Mutating a nanobody against an Actinomycetes GAF domain-containing protein

Target, a GAF domain-containing protein from Actinomycetes: MRSRVVPDDGRRAVGRALALGVVGVGGRLDAEPADLAAAVAAVATRHDERTAARLERFAAVPDGAEAWTRDADGVFHRGVLTGGWRHDPDPLAWELDLTHVRPCRWDAAAPPPAVVEAFARGGLNFQRVRRA

Starting nanobody, numbered sequentially along the chain: QLQLVESGGGLVQAGGSMRLSCAASRNPSYYSRGWHRQAPGKQRELVAKILVSYPVYADSVKGRFTISRDNTKNTVYLQMNSLKVEDTAVYYCAAYDFASSTPYWGQGTQVTVSS

The two are predicted to dock like this:
Amino acid sequence: MRSRVVPDDGRRAVGRALALGVVGVGGRLDAEPADLAAAVAAVATRHDERTAARLERFAAVPDGAEAWTRDADGVFHRGVLTGGWRHDPDPLAWELDLTHVRPCRWDAAAPPPAVVEAFARGGLNFQRVRRA
Amino acid sequence: QLQLVESGGGLVQAGGSMRLSCAASRNPSYYSRGWHRQAPGKQRELVAKILVSYPVYADSVKGRFTISRDNTKNTVYLQMNSLKVEDTAVYYCAAYDFASSTPYWGQGTQVTVSS
């Protein structure tokens, strides 16, 4: 997931993700979607097709997939996706652009070099790691 | 509004132990609590923090320091064992409130480790 390069928003979104045990992508909606298909369609309309495709791919990631994040203190965390997409209706989730989420079990871990390099470029909240 | 009150600092000999406490004035809305430190001439650095489900430690303190929390007292503790002269610093407790863009900081407490 990539959000705007505004340190406060990114730090708060990552902090919320770690606290709640989720990982997510952006794509604010004006109304609660009935399901994933409705969310993807609404994101396409409110934002663009690229953002909608990102949501669709995020939702299709298999359980057990690995994700990474770096918090405001520079600590890297490794996560494992444990469930399917849901929409978070909390007004704070909307404020932080973290409304499309999946359950994720996080732990602090030493990152591989590729993850370190990905986060050094900035503007990145979460990085999925592909095996092989 | 949120007040963090540190206690437990002071002078200790190398190899010794000390426990810091950080009490919060109300039931917190924040998602993490922790300790940072700043030695003379250095930048403030993370020492330890405790998220809802797991702690995180700086490499320099792993195995020697333990962070814990007592939710009935809204208090976080830092147990510091096997102290080294290099641990000498002002220790600040911190809380992140995700309704706000900035962390809350305590006033700091001096820990001095003598050889």

All structures and binding effects described here were predicted by computer, and none was measured.

Trial 1. The predicted affinity conferred by Y54H fell far below that of the working design, at this point the starting nanobody. Binder Y54, in CDR2, had hydrogen-bonded to target H77 and rested against H77, W106, D107 and A108. The histidine variant could not be placed reliably on the target. Its smaller, more polar ring may have covered this patch poorly.

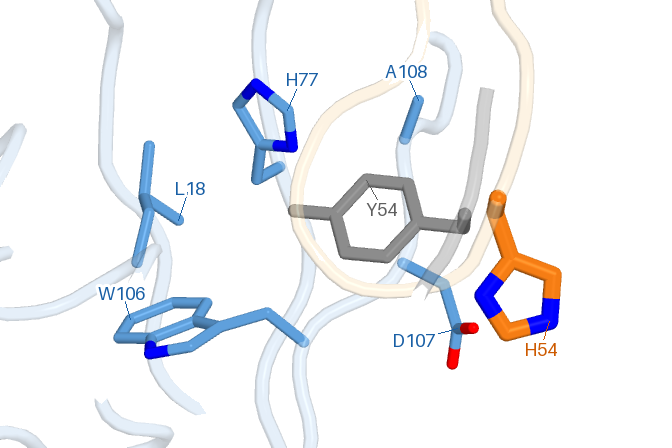
Y54H beside target H77, W106, D107 and A108, with the old side chain gray, the new one orange and target residues blue. In every panel, a dashed line is a polar contact in that particular model; a bond that most other predictions lack is treated as absent in the text.

Trial 2. Carrying V52L, the modelled complex appeared less stable than with the working design. This CDR2 valine had sat against target A19, and the variant gave no dependable binding geometry. Leucine is also hydrophobic but reaches farther, so the spot may prefer a compact residue.

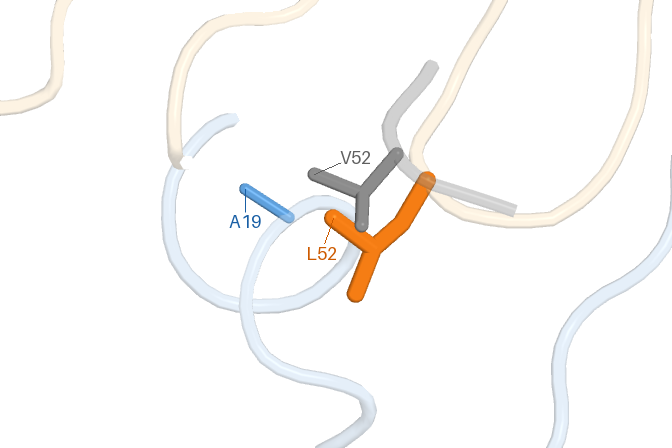
V52L next to target A19.

Trial 3. With L51N, Y54A and A99E together, the complex was predicted to form far less readily. In CDR2, binder L51 had touched target L18 and Y54 had covered the H77 patch, while A99 in CDR3 had grazed target R12. The variant's placement was uncertain. Removing two large packing groups was a plausible cause, though no single mutation could be blamed.

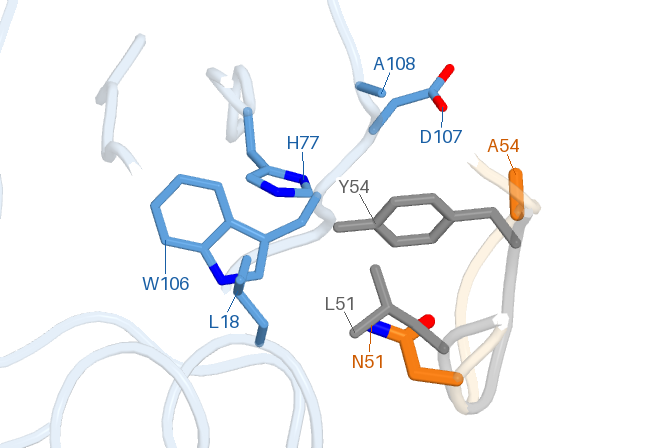
Y54A and L51N overlaid on the earlier design's pose, near target L18, H77 and W106.

Trial 4. Under K49Y, computed binding was far worse. Binder K49, in CDR2, had formed salt bridges with target D71 and D73. No trustworthy complex emerged with tyrosine, which is bulky and neutral and probably left both aspartates without their positive partner.

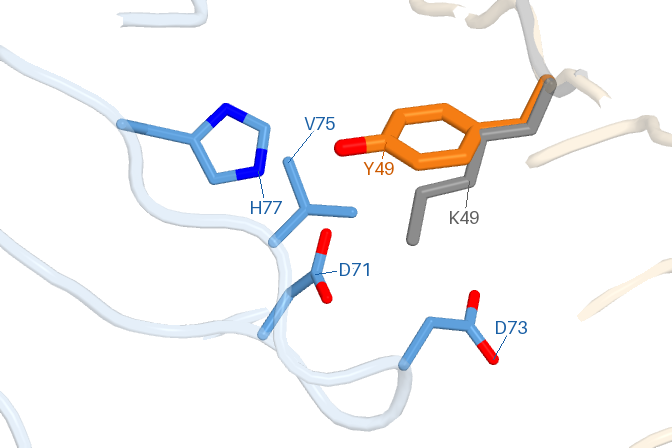
K49Y superimposed on the earlier design's pose, with target D71, D73, V75 and H77.

Trial 5. Predicted affinity for the variant with Y31L, Y54L and S101G dropped sharply. Binder Y31, in CDR1, had made no lasting contact, S101 in CDR3 had touched target D8, and Y54 had engaged the H77 patch. The new contacts could not be established. Leucine lacks the ring and hydroxyl of Y54, which made that mutation a suspect, but it was not tested alone.

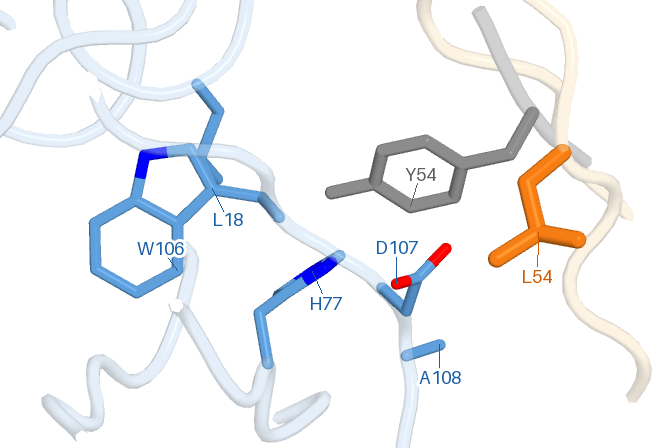
Y54L among target L18, H77, W106, D107 and A108.

Trial 6. Following Y54F, the nanobody was expected to bind far less tightly. Phenylalanine kept the aromatic ring and removed only the hydroxyl, yet the binder no longer had a well-defined position. This suggested that the hydrogen bond to target H77 mattered and that ring packing alone was insufficient.

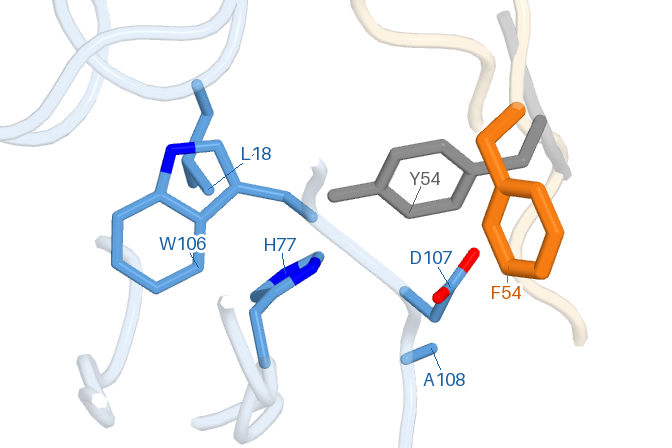
Y54F beside target H77, W106, D107 and A108.

Trial 7. The predicted affinity conferred by A99I exceeded that of the working design, and the mutation was kept. Like alanine, the CDR3 isoleucine only brushed target R12, so its own contacts did not explain the gain. Elsewhere, binder Y31 took over from F98 in touching target G15, and binder S101 met target R12. The branched side chain may have shifted how the loops settled.

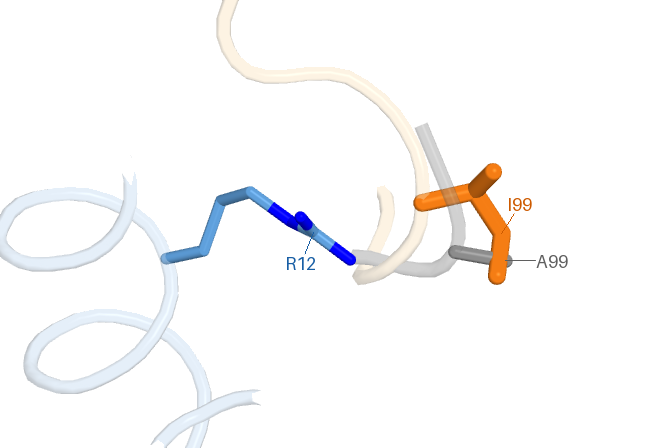
A99I next to target R12.

Trial 8. Carrying V52P, the modelled complex appeared more stable, and the mutation joined A99I in the working design. Binder V52 had by now only skimmed target A19, whereas proline nestled against it, although binder S101 lost its contact with target R12. Proline's compact ring probably suited the alanine methyl group, and its restricted backbone may have steadied CDR2.

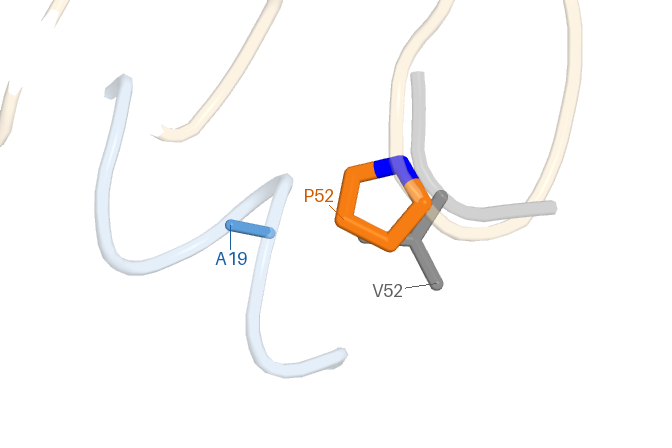
V52P next to target A19.

Trial 9. Upon the Y31T mutation, the complex was predicted to form far less readily. Binder Y31 had come to lie across target G15 and A19, but threonine made no persistent contact. In CDR3, Y96 also lost its hydrogen bond and packing with target D73, and I99 replaced F98 against target L92. Glycine and alanine leave a flat stretch of helix that a broad ring can cover, and threonine was probably too short to reach it.

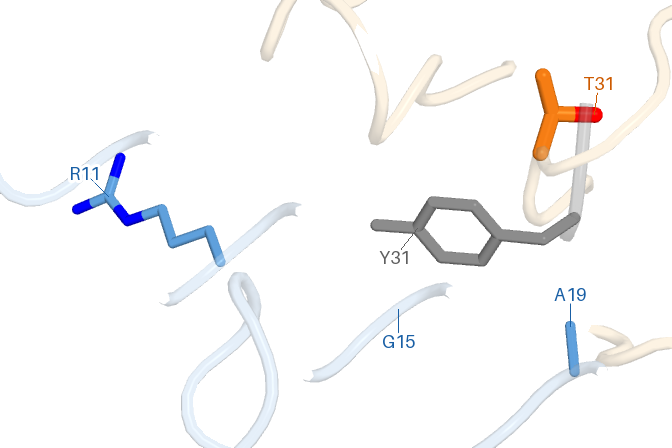
Y31T near target R11, G15 and A19.

Trial 10. Under P52Q, computed binding was worse. Glutamine still touched target A19, and binder L51 even gained a contact with target H77, so the contacts did not account for the decline. A long, flexible, polar side chain may have been a poorer match for alanine, and the loop also gave up proline's rigidity.

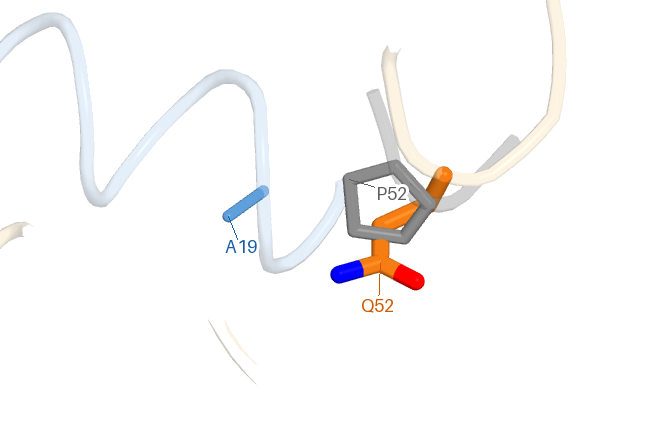
P52Q next to target A19.

Trial 11. Predicted affinity for the Y54F variant, now built on A99I and V52P, went down steeply. Binder Y54 had still hydrogen-bonded to target H77 and leaned on H77, W106 and D107, and phenylalanine again yielded no reliable arrangement. The gains elsewhere apparently could not make up for the missing hydroxyl.

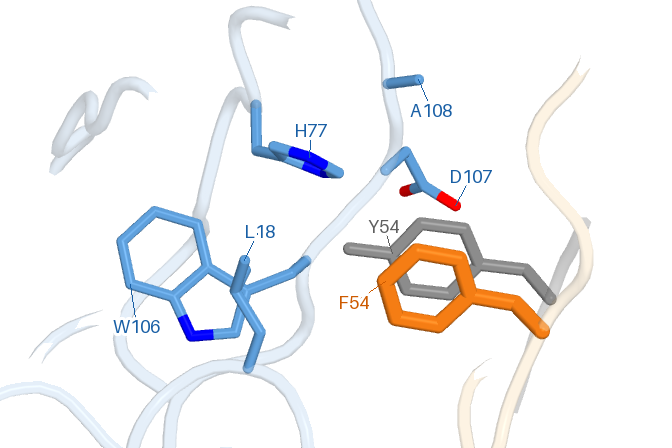
Y54F with target L18, H77, W106 and D107.

Trial 12. Following Y31V, K49R and Y54F, the nanobody was expected to bind far less tightly. The original residues had supplied packing at target G15 and A19, salt bridges to D71 and D73, and the hydrogen bond to H77. The variant's contacts were unresolved. Y54F alone had already caused a large loss, so this trial could not show whether arginine, also positive, could stand in for lysine.

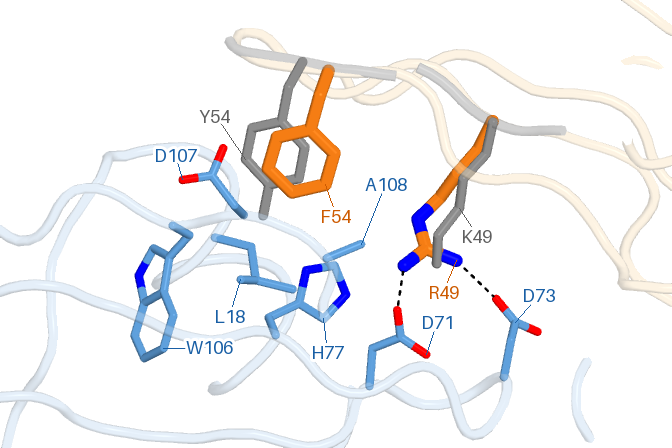
Y54F and K49R near target D71, D73, H77 and W106.

Trial 13. The predicted affinity conferred by K49D, I99Y and S101Y trailed that of the working design by a wide margin. Binder K49 had paired with target D71 and D73, the I99 backbone had hydrogen-bonded to target R12, and S101 had hydrogen-bonded to target D8. No convincing complex was found. An aspartate facing two others would probably be repelled, though the bulky new CDR3 tyrosines may also have contributed.

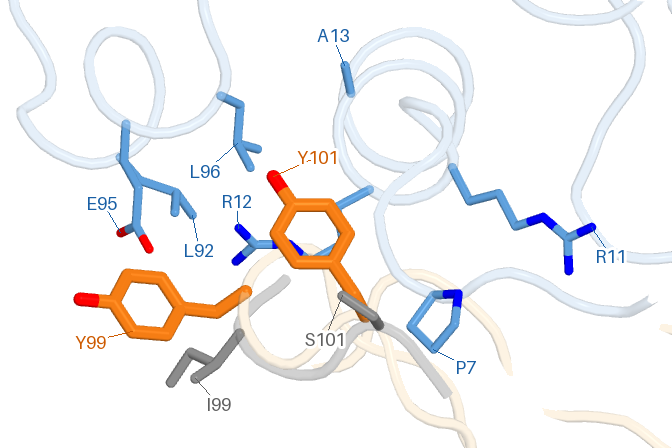
S101Y and I99Y overlaid on the earlier design's pose, near target R11, R12, L92 and E95.

Trial 14. Carrying Y54K, the modelled complex appeared far less stable. Tyrosine's hold on target H77, W106 and D107 gave way to an uncertain placement. Lysine can donate hydrogen bonds, but its charged, flexible chain was presumably a poor substitute for a flat ring with a fixed polar tip.

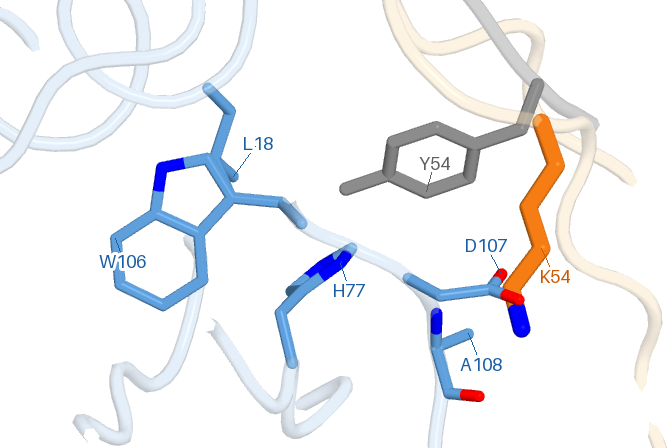
Y54K superimposed on the earlier design's pose, with target H77, W106, D107 and A108.

Trial 15. With F98Y, S101G and P103Y, all in CDR3, the complex was predicted to form more readily, and all three entered the working design. Binder P103 had made no lasting contact, whereas Y103 hydrogen-bonded to target D73, and binder Y96 left D73 for target A72. Y98 kept the packing of F98 against target R16 and A19 and added G15, but gave up L92 and the backbone hydrogen bond to R12. Binder I99 picked up target L92, while G101 lost serine's hydrogen bond to target D8 and only grazed R12. A tyrosine hydroxyl is a good partner for aspartate, and glycine may have let the loop adjust, but the gain could be credited only to the set.

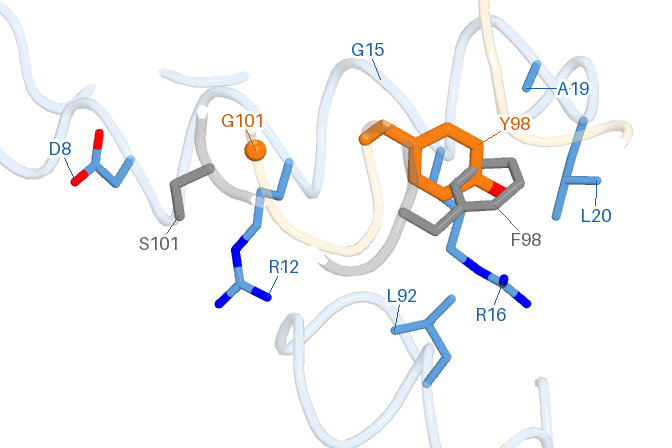
F98Y and S101G near target D8, R12, G15, R16, A19 and L92.

Trial 16. Under Y54H, computed binding was worse than for the working design, so tyrosine stayed. Histidine preserved the hydrogen bond to target H77 and the packing against H77, W106 and D107. It added a hydrogen bond to the W106 backbone but lost contact with A108, perhaps because its ring is smaller. The penalty was milder than in trial 1, possibly because the rest of the interface now offered more support.

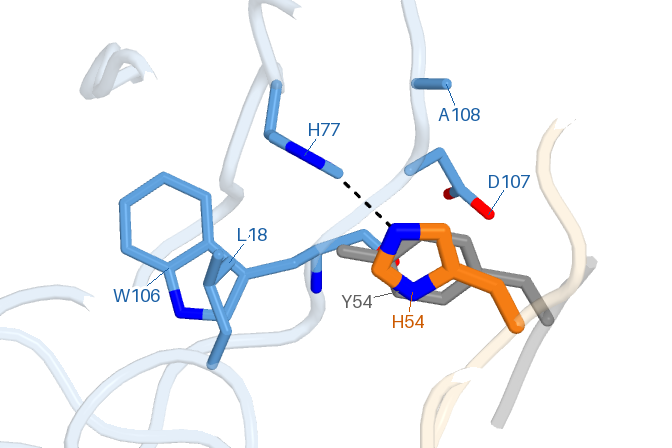
Y54H among target L18, H77, W106, D107 and A108.

The best design came from trial 15 and carried V52P, F98Y, A99I, S101G and P103Y. It was predicted to bind far better than the starting nanobody, with moderate confidence in the modelled interface.

Final sequence: QLQLVESGGGLVQAGGSMRLSCAASRNPSYYSRGWHRQAPGKQRELVAKILPSYPVYADSVKGRFTISRDNTKNTVYLQMNSLKVEDTAVYYCAAYDYISGTYYWGQGTQVTVSS

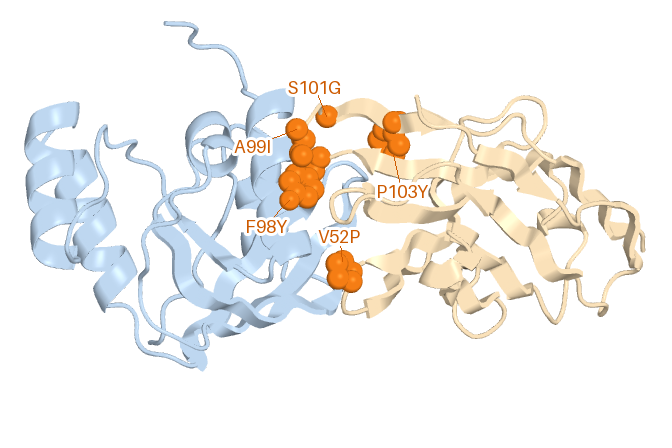
The whole final complex, with the target pale blue, the binder pale orange and side chains that differ from the start as orange spheres.

For this target, the predictions favored two CDR2 anchors: a positive K49 pairing with target D71 and D73, and Y54 offering both a ring and a hydroxyl to the patch around target H77 and W106. Along the target helix bearing G15 and A19, they favored a compact proline at binder position 52 and tyrosine over threonine at 31, although Y31 was not among the final design's contacts. In CDR3 they favored the hydrophobic I99, which ended up by target R12 and L92, and, as a group, Y98 against the helix, a small G101 and Y103 hydrogen-bonding to target D73. Binder L46, V56 and Y96 added packing but were never varied. The changes to avoid were removing or reversing the charge at 49, placing longer side chains at 52, shrinking residue 31 and replacing Y54, even with phenylalanine.